Scientist: The target is a 4Fe-4S ferredoxin iron-sulfur binding domain protein: MSHVVIDKDKCKACYLCISECPKKLLKISSETNSLGNHTVVFEDPDNECLGCAMCALRCPDLAITEVYKG

The starting antibody Fv, numbered sequentially along each chain, is: VH: EVQLVESGGGVVQPGGSLRLSCAASGFTFDDYGMHWVRQAPGKGLEWVSVISFSSYYIYYADSVKGRFSISRDDSKNSLYLQMNSLRTEDTALYYCAKEEDPGPDGRINLSLAMGVWGQGTTVTVSS VL: QSVLTQPPSASGTPGQRVTISCSGSSSNIGRYGVNWYQQLPGTAPKLLIYSNNKRPSGVPDRFSGSKSGTSASLAISGLQSEDEADYYCAALDSSLGTVFGGGTKLTVL

Backbone model:
């Protein structure tokens, strides 16, 4: 199954990746990371991720560290 | 078994237009991003454009923005480059290229390497 | 001027090791890594190395790549006469799309 892996401690909460996802699978979490930021989380209950990597390529902090296309 | 065959090159005058095609086979075309890269005679490689799978992402080199248009037809396994307002500097061999396969676990390489290339089609822009 | 800088030429004798450098920036090699392409005379480019140091199937292990910061290196050990070709580094750039180096013509003496 297509999905992404987020290193929450690299996320600086710029949220640019949210607008890049054509399926809107990235959300703002209520949790904070070690830097005090509300991180981005990947939520895909219906398996809609395309594996397109647009979110990872957009992230200036490289917080989306892996993209899997299944 | 993966094959890319470019066509549509030719000789045109400056200001003219050409449409290049790339016929793909041996892989699931709609799963991959596709690129155009050109090489002027005796010169190096110059990336021209990319279109992602399902056309979610299209990007162009500055040298061709506003003049060239990349598109794909996944039902025909075909990639296209519409070239308008051609200049003598556009004279080159034009390759199409397929993005490299994911790793065995499905992990995509974010370097966006071009794993398979066609043999190219020649475009000559001269008066 | 190419966005990625390569020496225009390199040379070696059969059996020796040759390295080809590629200098980029934090917006390209430093961020997305580097790929390397070989172009034999009269042929299409062929992917040699992707993601800094990974070889596609069919590429001999005498070809290797490395990255340090914003710079990269291709190494060819056990140099053979059929390695005489042009070599290009390439990288995704955050603003420019894919960028190529100017190419290095390798001569096997």
């Amino acid at each position: 199954m297509s999905h992404v892996v987020i290193d929450k401690d690299k996320c600086k909460a710029c949220y640019l990746c949210i607008s890049e996802c054509p399926k809107k699978l990235l959300k703002i979490s209520s949790e904070t990371n070690s830097l005090g930021n509300h991180t981005v989380v990947f939520e895909d209950p219906d398996n809609e991720c395309l594996g397109c990597a647009m979110c990872a390529l957009r992230c200036p902090d490289l917080a989306i560290t892996e993209v899997y296309k299944g | 078994e993966v094959q890319l065959v470019e066509s549509g090159g030719g000789v045109v005058q400056p200001g003219g237009s050409l449409r290049l095609s790339c016929a793909a086979s041996g892989f699931t075309f709609d799963d991959y991003g596709m690129h155009w890269v050109r090489q002027a005679p005796g010169k190096g490689l110059e990336w021209v454009s990319v279109i992602s799978f399902s056309s979610y992402y299209i990007y162009y080199a500055d040298s061709v923005k506003g003049r060239f248009s990349i598109s794909r037809d996944d039902s025909k396994n075909s990639l296209y480059l519409q070239m308008n307002s051609l200049r003598t500097e556009d004279t080159a061999l034009y390759y199409c290229a397929k993005e490299e396969d994911p790793g065995p676990d499905g992990r995509i390489n974010l370097s966006l390497a071009m794993g398979v290339w066609g043999q190219g089609t020649t475009v000559t822009v001269s008066s | 001027q190419s966005v990625l800088t390569q020496p225009p030429s390199a040379s070696g004798t059969p059996g020796q090791r040759v390295t080809i450098s590629c200098s980029g920036s934090s917006s390209n090699i430093g961020r997305y890594g580097v790929n390397w392409y070989q172009q034999l005379p009269g042929t299409a480019p062929k992917l040699l190395i992707y993601s800094n140091n990974k070889r596609p199937s069919g590429v001999p292990d005498r070809f290797s790549g490395s990255k340090s910061g914003t710079s990269a290196s291709l190494a060819i050990s056990g140099l053979q006469s059929e390695d005489e070709a042009d070599y290009y580094c390439a990288a995704l750039d955050s603003s420019l799309g894919t960028v190529f180096g100017g190419g290095t013509k390798l001569t096997v003496l």

Colleague: All structures and binding effects here are computed, not measured.

Scientist: Is VL Tyr32Arg enhancing, neutral or detrimental for affinity?

Colleague: Enhancing, by prediction, so it enters the parent sequence. Tyrosine lies against target Leu57 and hydrogen-bonds to its backbone. Arginine bonds to the target's Ala56 backbone instead, while VL Arg31 gains a bond to Pro60's. Backbone carbonyls here probably suit arginine's long, positive side chain.

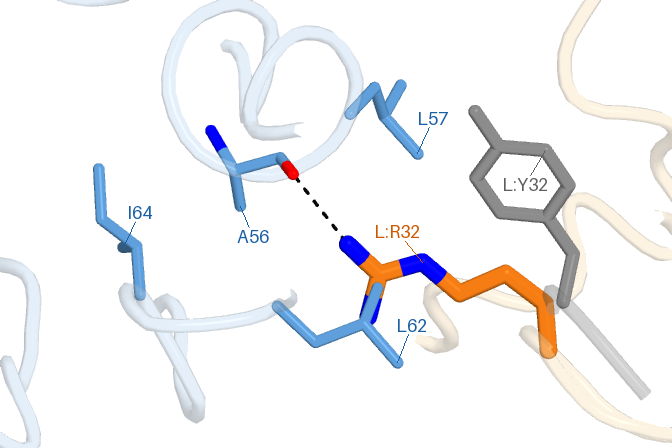
VL Tyr32Arg, old side chain gray and new orange, with target Ala56 and Leu57 in blue. The close-ups each come from a single predicted structure, whose polar contacts are dashed; only those that persist from model to model count as bonds in the text.

Scientist: What's the binding outcome of VH Arg107Thr + Ile108Tyr?

Colleague: A large predicted reduction. In the parent sequence, arginine rests on target Glu66 and Tyr68, while isoleucine pairs backbones with target Val67. The variant cannot be placed reliably, so its contacts offer no explanation.

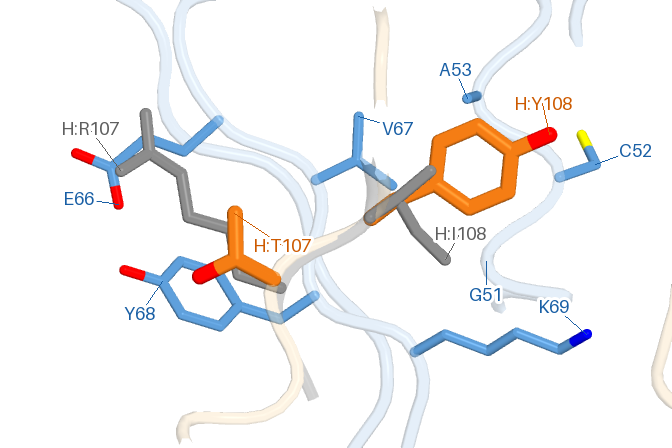
VH Arg107Thr + Ile108Tyr near target Glu66, Val67 and Tyr68.

Scientist: Up, down or flat: binding after VH Tyr59Gly + Leu110Ile?

Colleague: Far down, as modelled. Leucine touches target Ala56, and isoleucine adds Leu57, Glu66 and Val67. VH position 59 has no stable contact either way. Contacts don't explain the loss; glycine's flexibility or isoleucine's branching might disturb the loops.

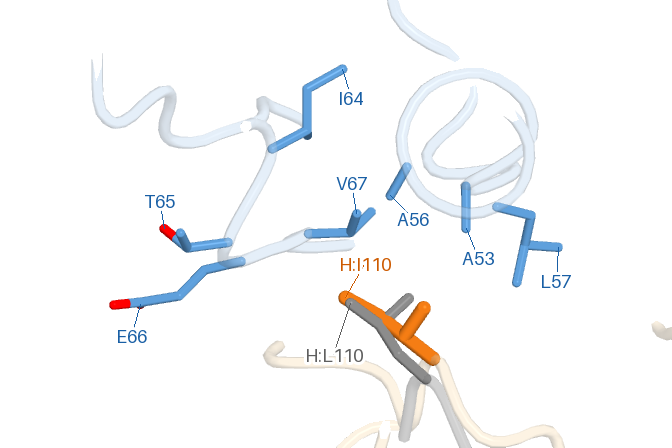
VH Leu110Ile near target Ala56, Leu57 and Val67.

Scientist: Will VL Gly97Asn bind worse?

Colleague: No, it is predicted to bind better, and it stays. Neither residue steadily touches the target, but VH Tyr57 and VL Leu96 now meet target Leu57, suggesting an indirect effect through loop shape.

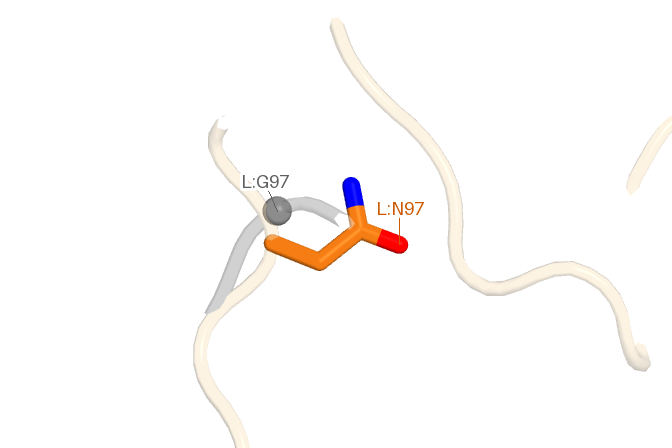
VL Gly97Asn, with no target residue close enough to draw.

Scientist: True or false: VH Asp105Glu + Ile108Val weakens binding.

Colleague: False, computed binding strengthens, and both changes carry forward. Either acid lies against target Tyr68. The smaller valine keeps the backbone pairing and packing with target Val67, while leaving Lys69. This step doesn't separate their contributions.

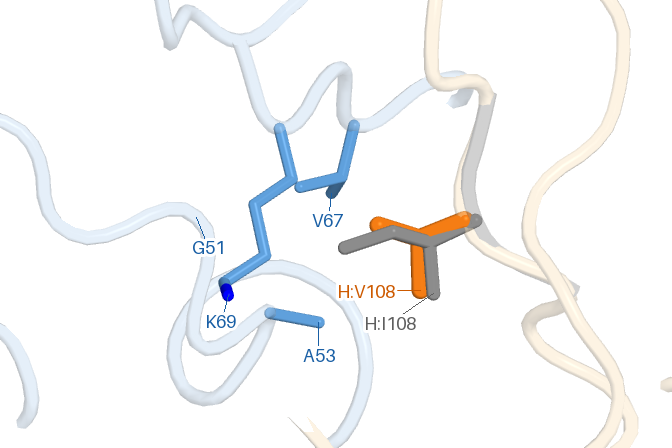
VH Ile108Val near target Val67 and Lys69.

Scientist: After VH Tyr57Asn, does binding go down?

Colleague: Yes, predicted binding falls. Asparagine still touches target Met54 and hydrogen-bonds to Glu20, but loses tyrosine's contact with Leu57. VH Asp31 loses its salt bridge to target Lys69, and VH Tyr56 leaves target Leu50. In this setting, the new bond apparently cannot compensate.

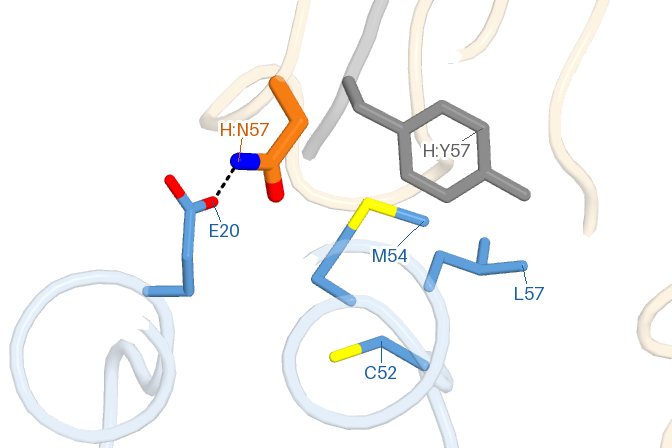
VH Tyr57Asn near target Glu20, Met54 and Leu57.

Scientist: How would you classify VH Glu105His + Val108Asn?

Colleague: Strongly detrimental, by prediction. Histidine leaves target Tyr68 and only grazes Lys69 and Gly70, and the VH Asp31 salt bridge disappears. Asparagine keeps the backbone pairing with target Val67, but setting a polar amide against that nonpolar residue may be costly.

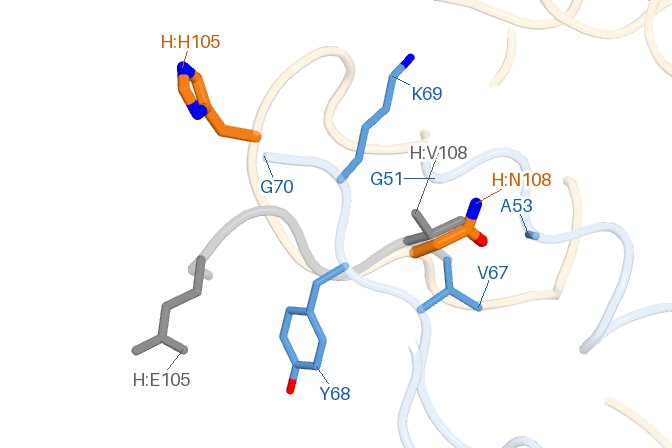
VH Glu105His + Val108Asn near target Val67, Tyr68 and Lys69.

Scientist: What comes of VL Arg32His + Leu92Ile?

Colleague: A reduction in modelled binding. Histidine gives up arginine's bond to the target's Ala56 backbone and merely brushes Leu57, as does either residue at VL 92. The lost bond is a plausible cause, though neither change is isolated.

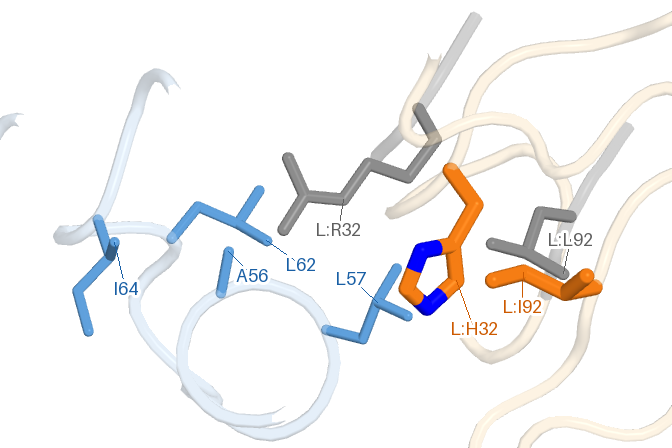
VL Arg32His + Leu92Ile near target Ala56 and Leu57.

Scientist: Up, down or flat after VH Tyr57Phe?

Colleague: Roughly flat in the prediction, so tyrosine stays. Both rings cover target Met54 and Leu57, suggesting the hydroxyl adds little. The VH Asp31 salt bridge goes here too, so it seems dispensable.

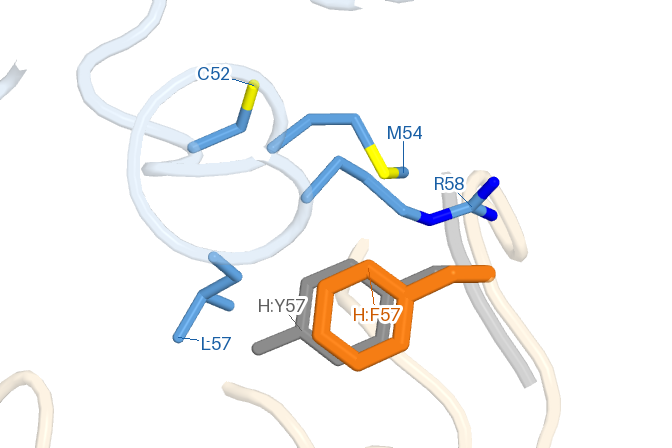
VH Tyr57Phe near target Met54 and Leu57.

Scientist: Is VH Leu110Gly going to bind worse?

Colleague: Yes, much worse, as computed. Leucine sits against target Ala56 and Val67, whereas glycine hardly reaches Leu57. VH Gly106 and Val108 lose their backbone bonds to target Lys69 and Val67, and VH Glu105 leaves target Tyr68. Leucine's particular shape probably anchors CDR-H3.

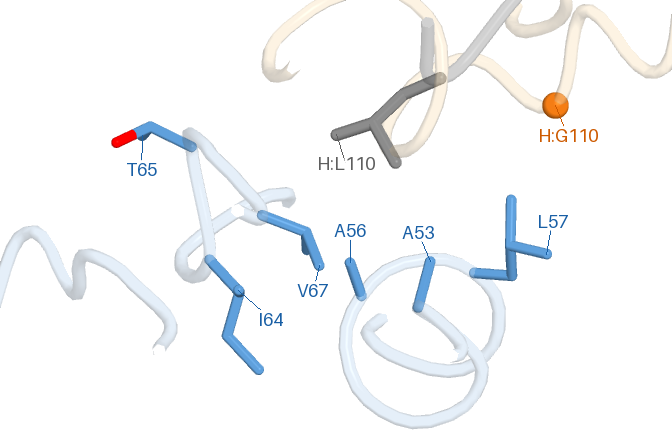
VH Leu110Gly near target Ala56, Leu57 and Val67.

Scientist: True or false: VH Val108Trp makes a weaker binder.

Colleague: True, by prediction. The backbone bond to target Val67 survives, but the side chain shifts from Val67 to Lys69. The indole may be too bulky for valine's place.

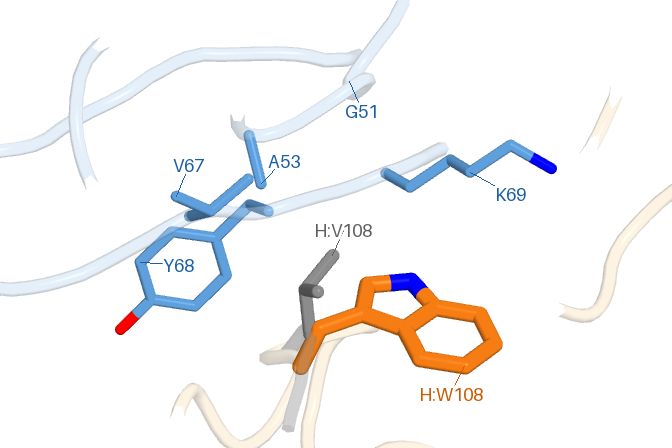
VH Val108Trp near target Val67 and Lys69.

Scientist: Does binding drop after VH Gly106Lys + Val108Ile?

Colleague: Yes, it is expected to drop. Backbone pairing with target Lys69 and Val67 persists, and isoleucine adds contact with Lys69, but VH Glu105 leaves target Tyr68. Lysine might strain the loop or repel target Lys69, though either change could be responsible.

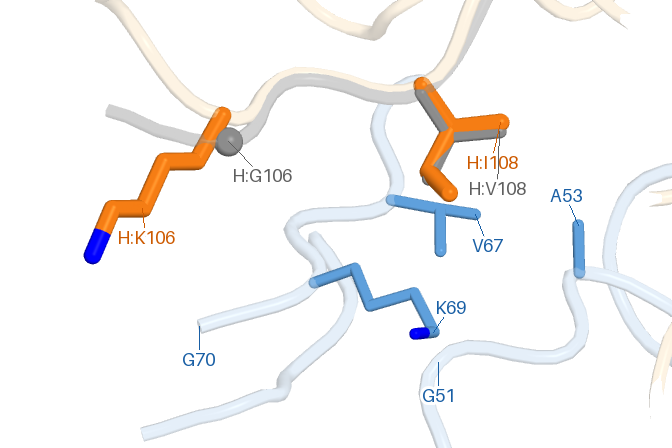
VH Gly106Lys + Val108Ile near target Val67 and Lys69.

Scientist: Enhancing, neutral or detrimental: VL Arg32Asp + Leu96Ser?

Colleague: Severely detrimental to predicted affinity. Aspartate cannot donate arginine's hydrogen bond to the target's Ala56 backbone, and serine only skims target Leu57, where leucine sat closely. Both losses may matter.

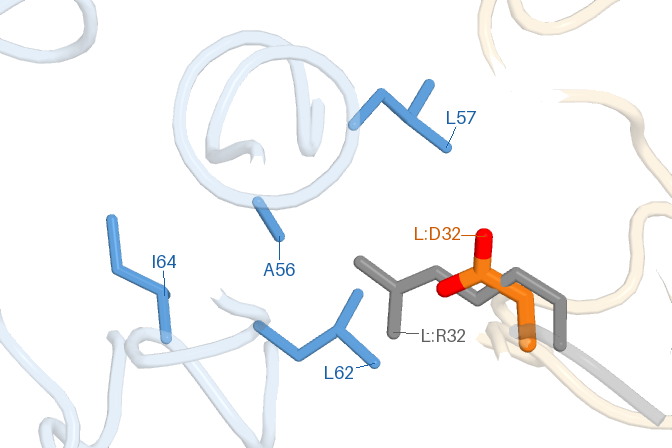
VL Arg32Asp near target Ala56 and Leu62.

Scientist: What's the outcome of VH Glu105Asp + VL Arg31Tyr?

Colleague: A reduction in computed binding. The shorter aspartate scarcely reaches target Tyr68. Tyrosine stays against target Leu62, but trades arginine's bonds to the Cys59 and Pro60 backbones for bonding to Leu57's. The step leaves open which change costs more.

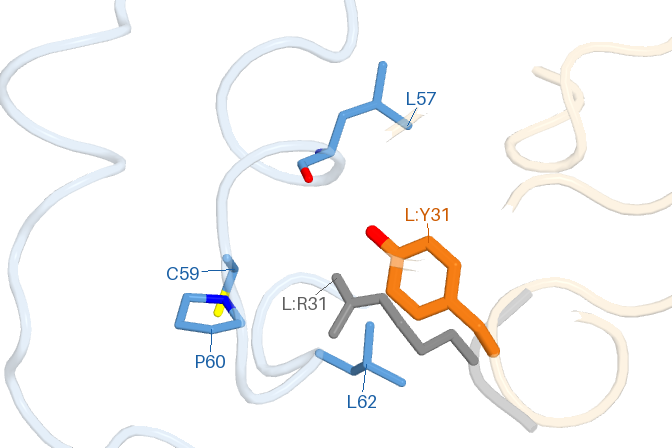
VL Arg31Tyr near target Leu57, Cys59, Pro60 and Leu62.

Scientist: Up, down or flat after VH Phe53Leu + Tyr57Asn?

Colleague: Up, as modelled, and both join the parent sequence. Leucine keeps target Leu50 and Cys52 while releasing Gly51 and Lys69. Asparagine leaves target Leu57, keeps Met54, and bonds to Glu20's side chain and backbone. VH Tyr56 gains a bond to the target's Ser19 backbone, and VH Ser52 meets target Met54. Since asparagine alone was unfavorable, the smaller leucine may let CDR-H2 settle toward target Glu20, though leucine alone is untested.

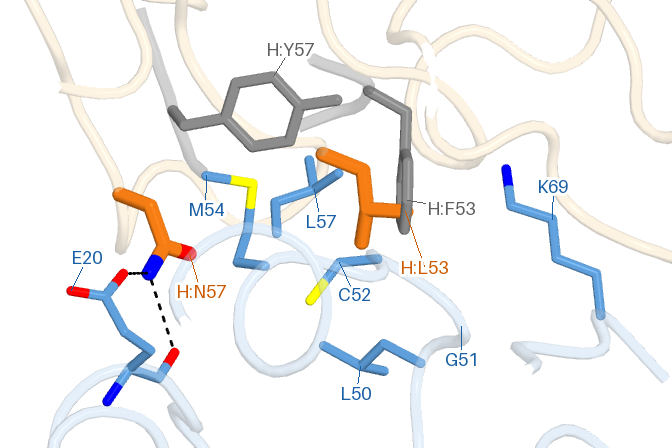
VH Phe53Leu + Tyr57Asn near target Glu20, Leu50, Cys52 and Met54.

Scientist: Will VL Arg31Leu bind worse?

Colleague: No, about equally by prediction, so arginine stays. Its bonds to the target's Leu57 and Cys59 backbones give way to nonpolar contact with Leu62, which may compensate.

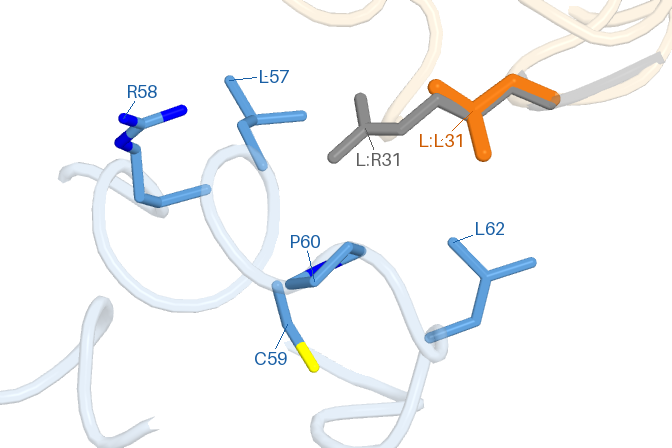
VL Arg31Leu near target Leu57, Cys59 and Leu62.

Scientist: True or false: VL Leu96Asp weakens binding.

Colleague: True, predicted binding becomes far weaker. Leucine touches target Leu57 and Arg58; aspartate keeps only Leu57. VH Leu110 and VL Leu92 also let go of target Leu57, and VH Tyr59 of target Met54. A charge probably disrupts this hydrophobic cluster.

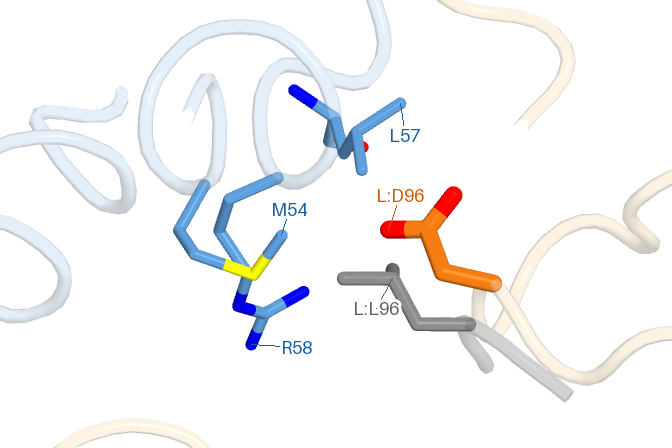
VL Leu96Asp near target Met54, Leu57 and Arg58.

Scientist: Which design is best overall?

Colleague: The one carrying VH Phe53Leu + Tyr57Asn + Asp105Glu + Ile108Val and VL Tyr32Arg + Gly97Asn, predicted to bind far better than the start: VH: EVQLVESGGGVVQPGGSLRLSCAASGFTFDDYGMHWVRQAPGKGLEWVSVISLSSYNIYYADSVKGRFSISRDDSKNSLYLQMNSLRTEDTALYYCAKEEDPGPEGRVNLSLAMGVWGQGTTVTVSS VL: QSVLTQPPSASGTPGQRVTISCSGSSSNIGRRGVNWYQQLPGTAPKLLIYSNNKRPSGVPDRFSGSKSGTSASLAISGLQSEDEADYYCAALDSSLNTVFGGGTKLTVL

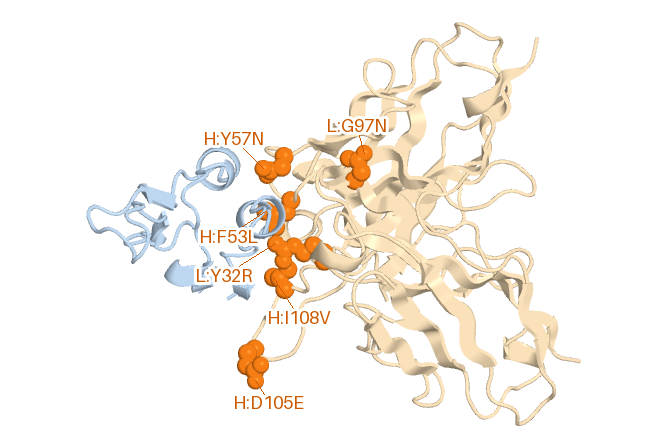
The final complex, target pale blue and binder pale orange, with changed side chains as orange spheres.

Scientist: What does this target want from a binder?

Colleague: The predictions favor nonpolar side chains around target Ala56 and Leu57, supplied by leucines at VH 110 and 112 and VL 92 and 96. Beside them, VL Arg32 donates a hydrogen bond to the target backbone. VL 31 accepts arginine or leucine, and VL Asn97 seems to help indirectly.

They also favor backbone pairing of VH Gly106 and Val108 with target Lys69 and Val67, a compact nonpolar side chain at VH 108, and VH Arg107 bridging to target Glu66. In CDR-H2, VH Asn57 bonding to target Glu20 is favored together with VH Leu53, but not alone.

They argue against glycine at VH 110, aspartate at VL 96 and tryptophan at VH 108. Histidine or aspartate at VL 32, asparagine or tyrosine at VH 108, and replacing VH Tyr59, Gly106 or Arg107 also look unfavorable, though that evidence comes only from paired changes.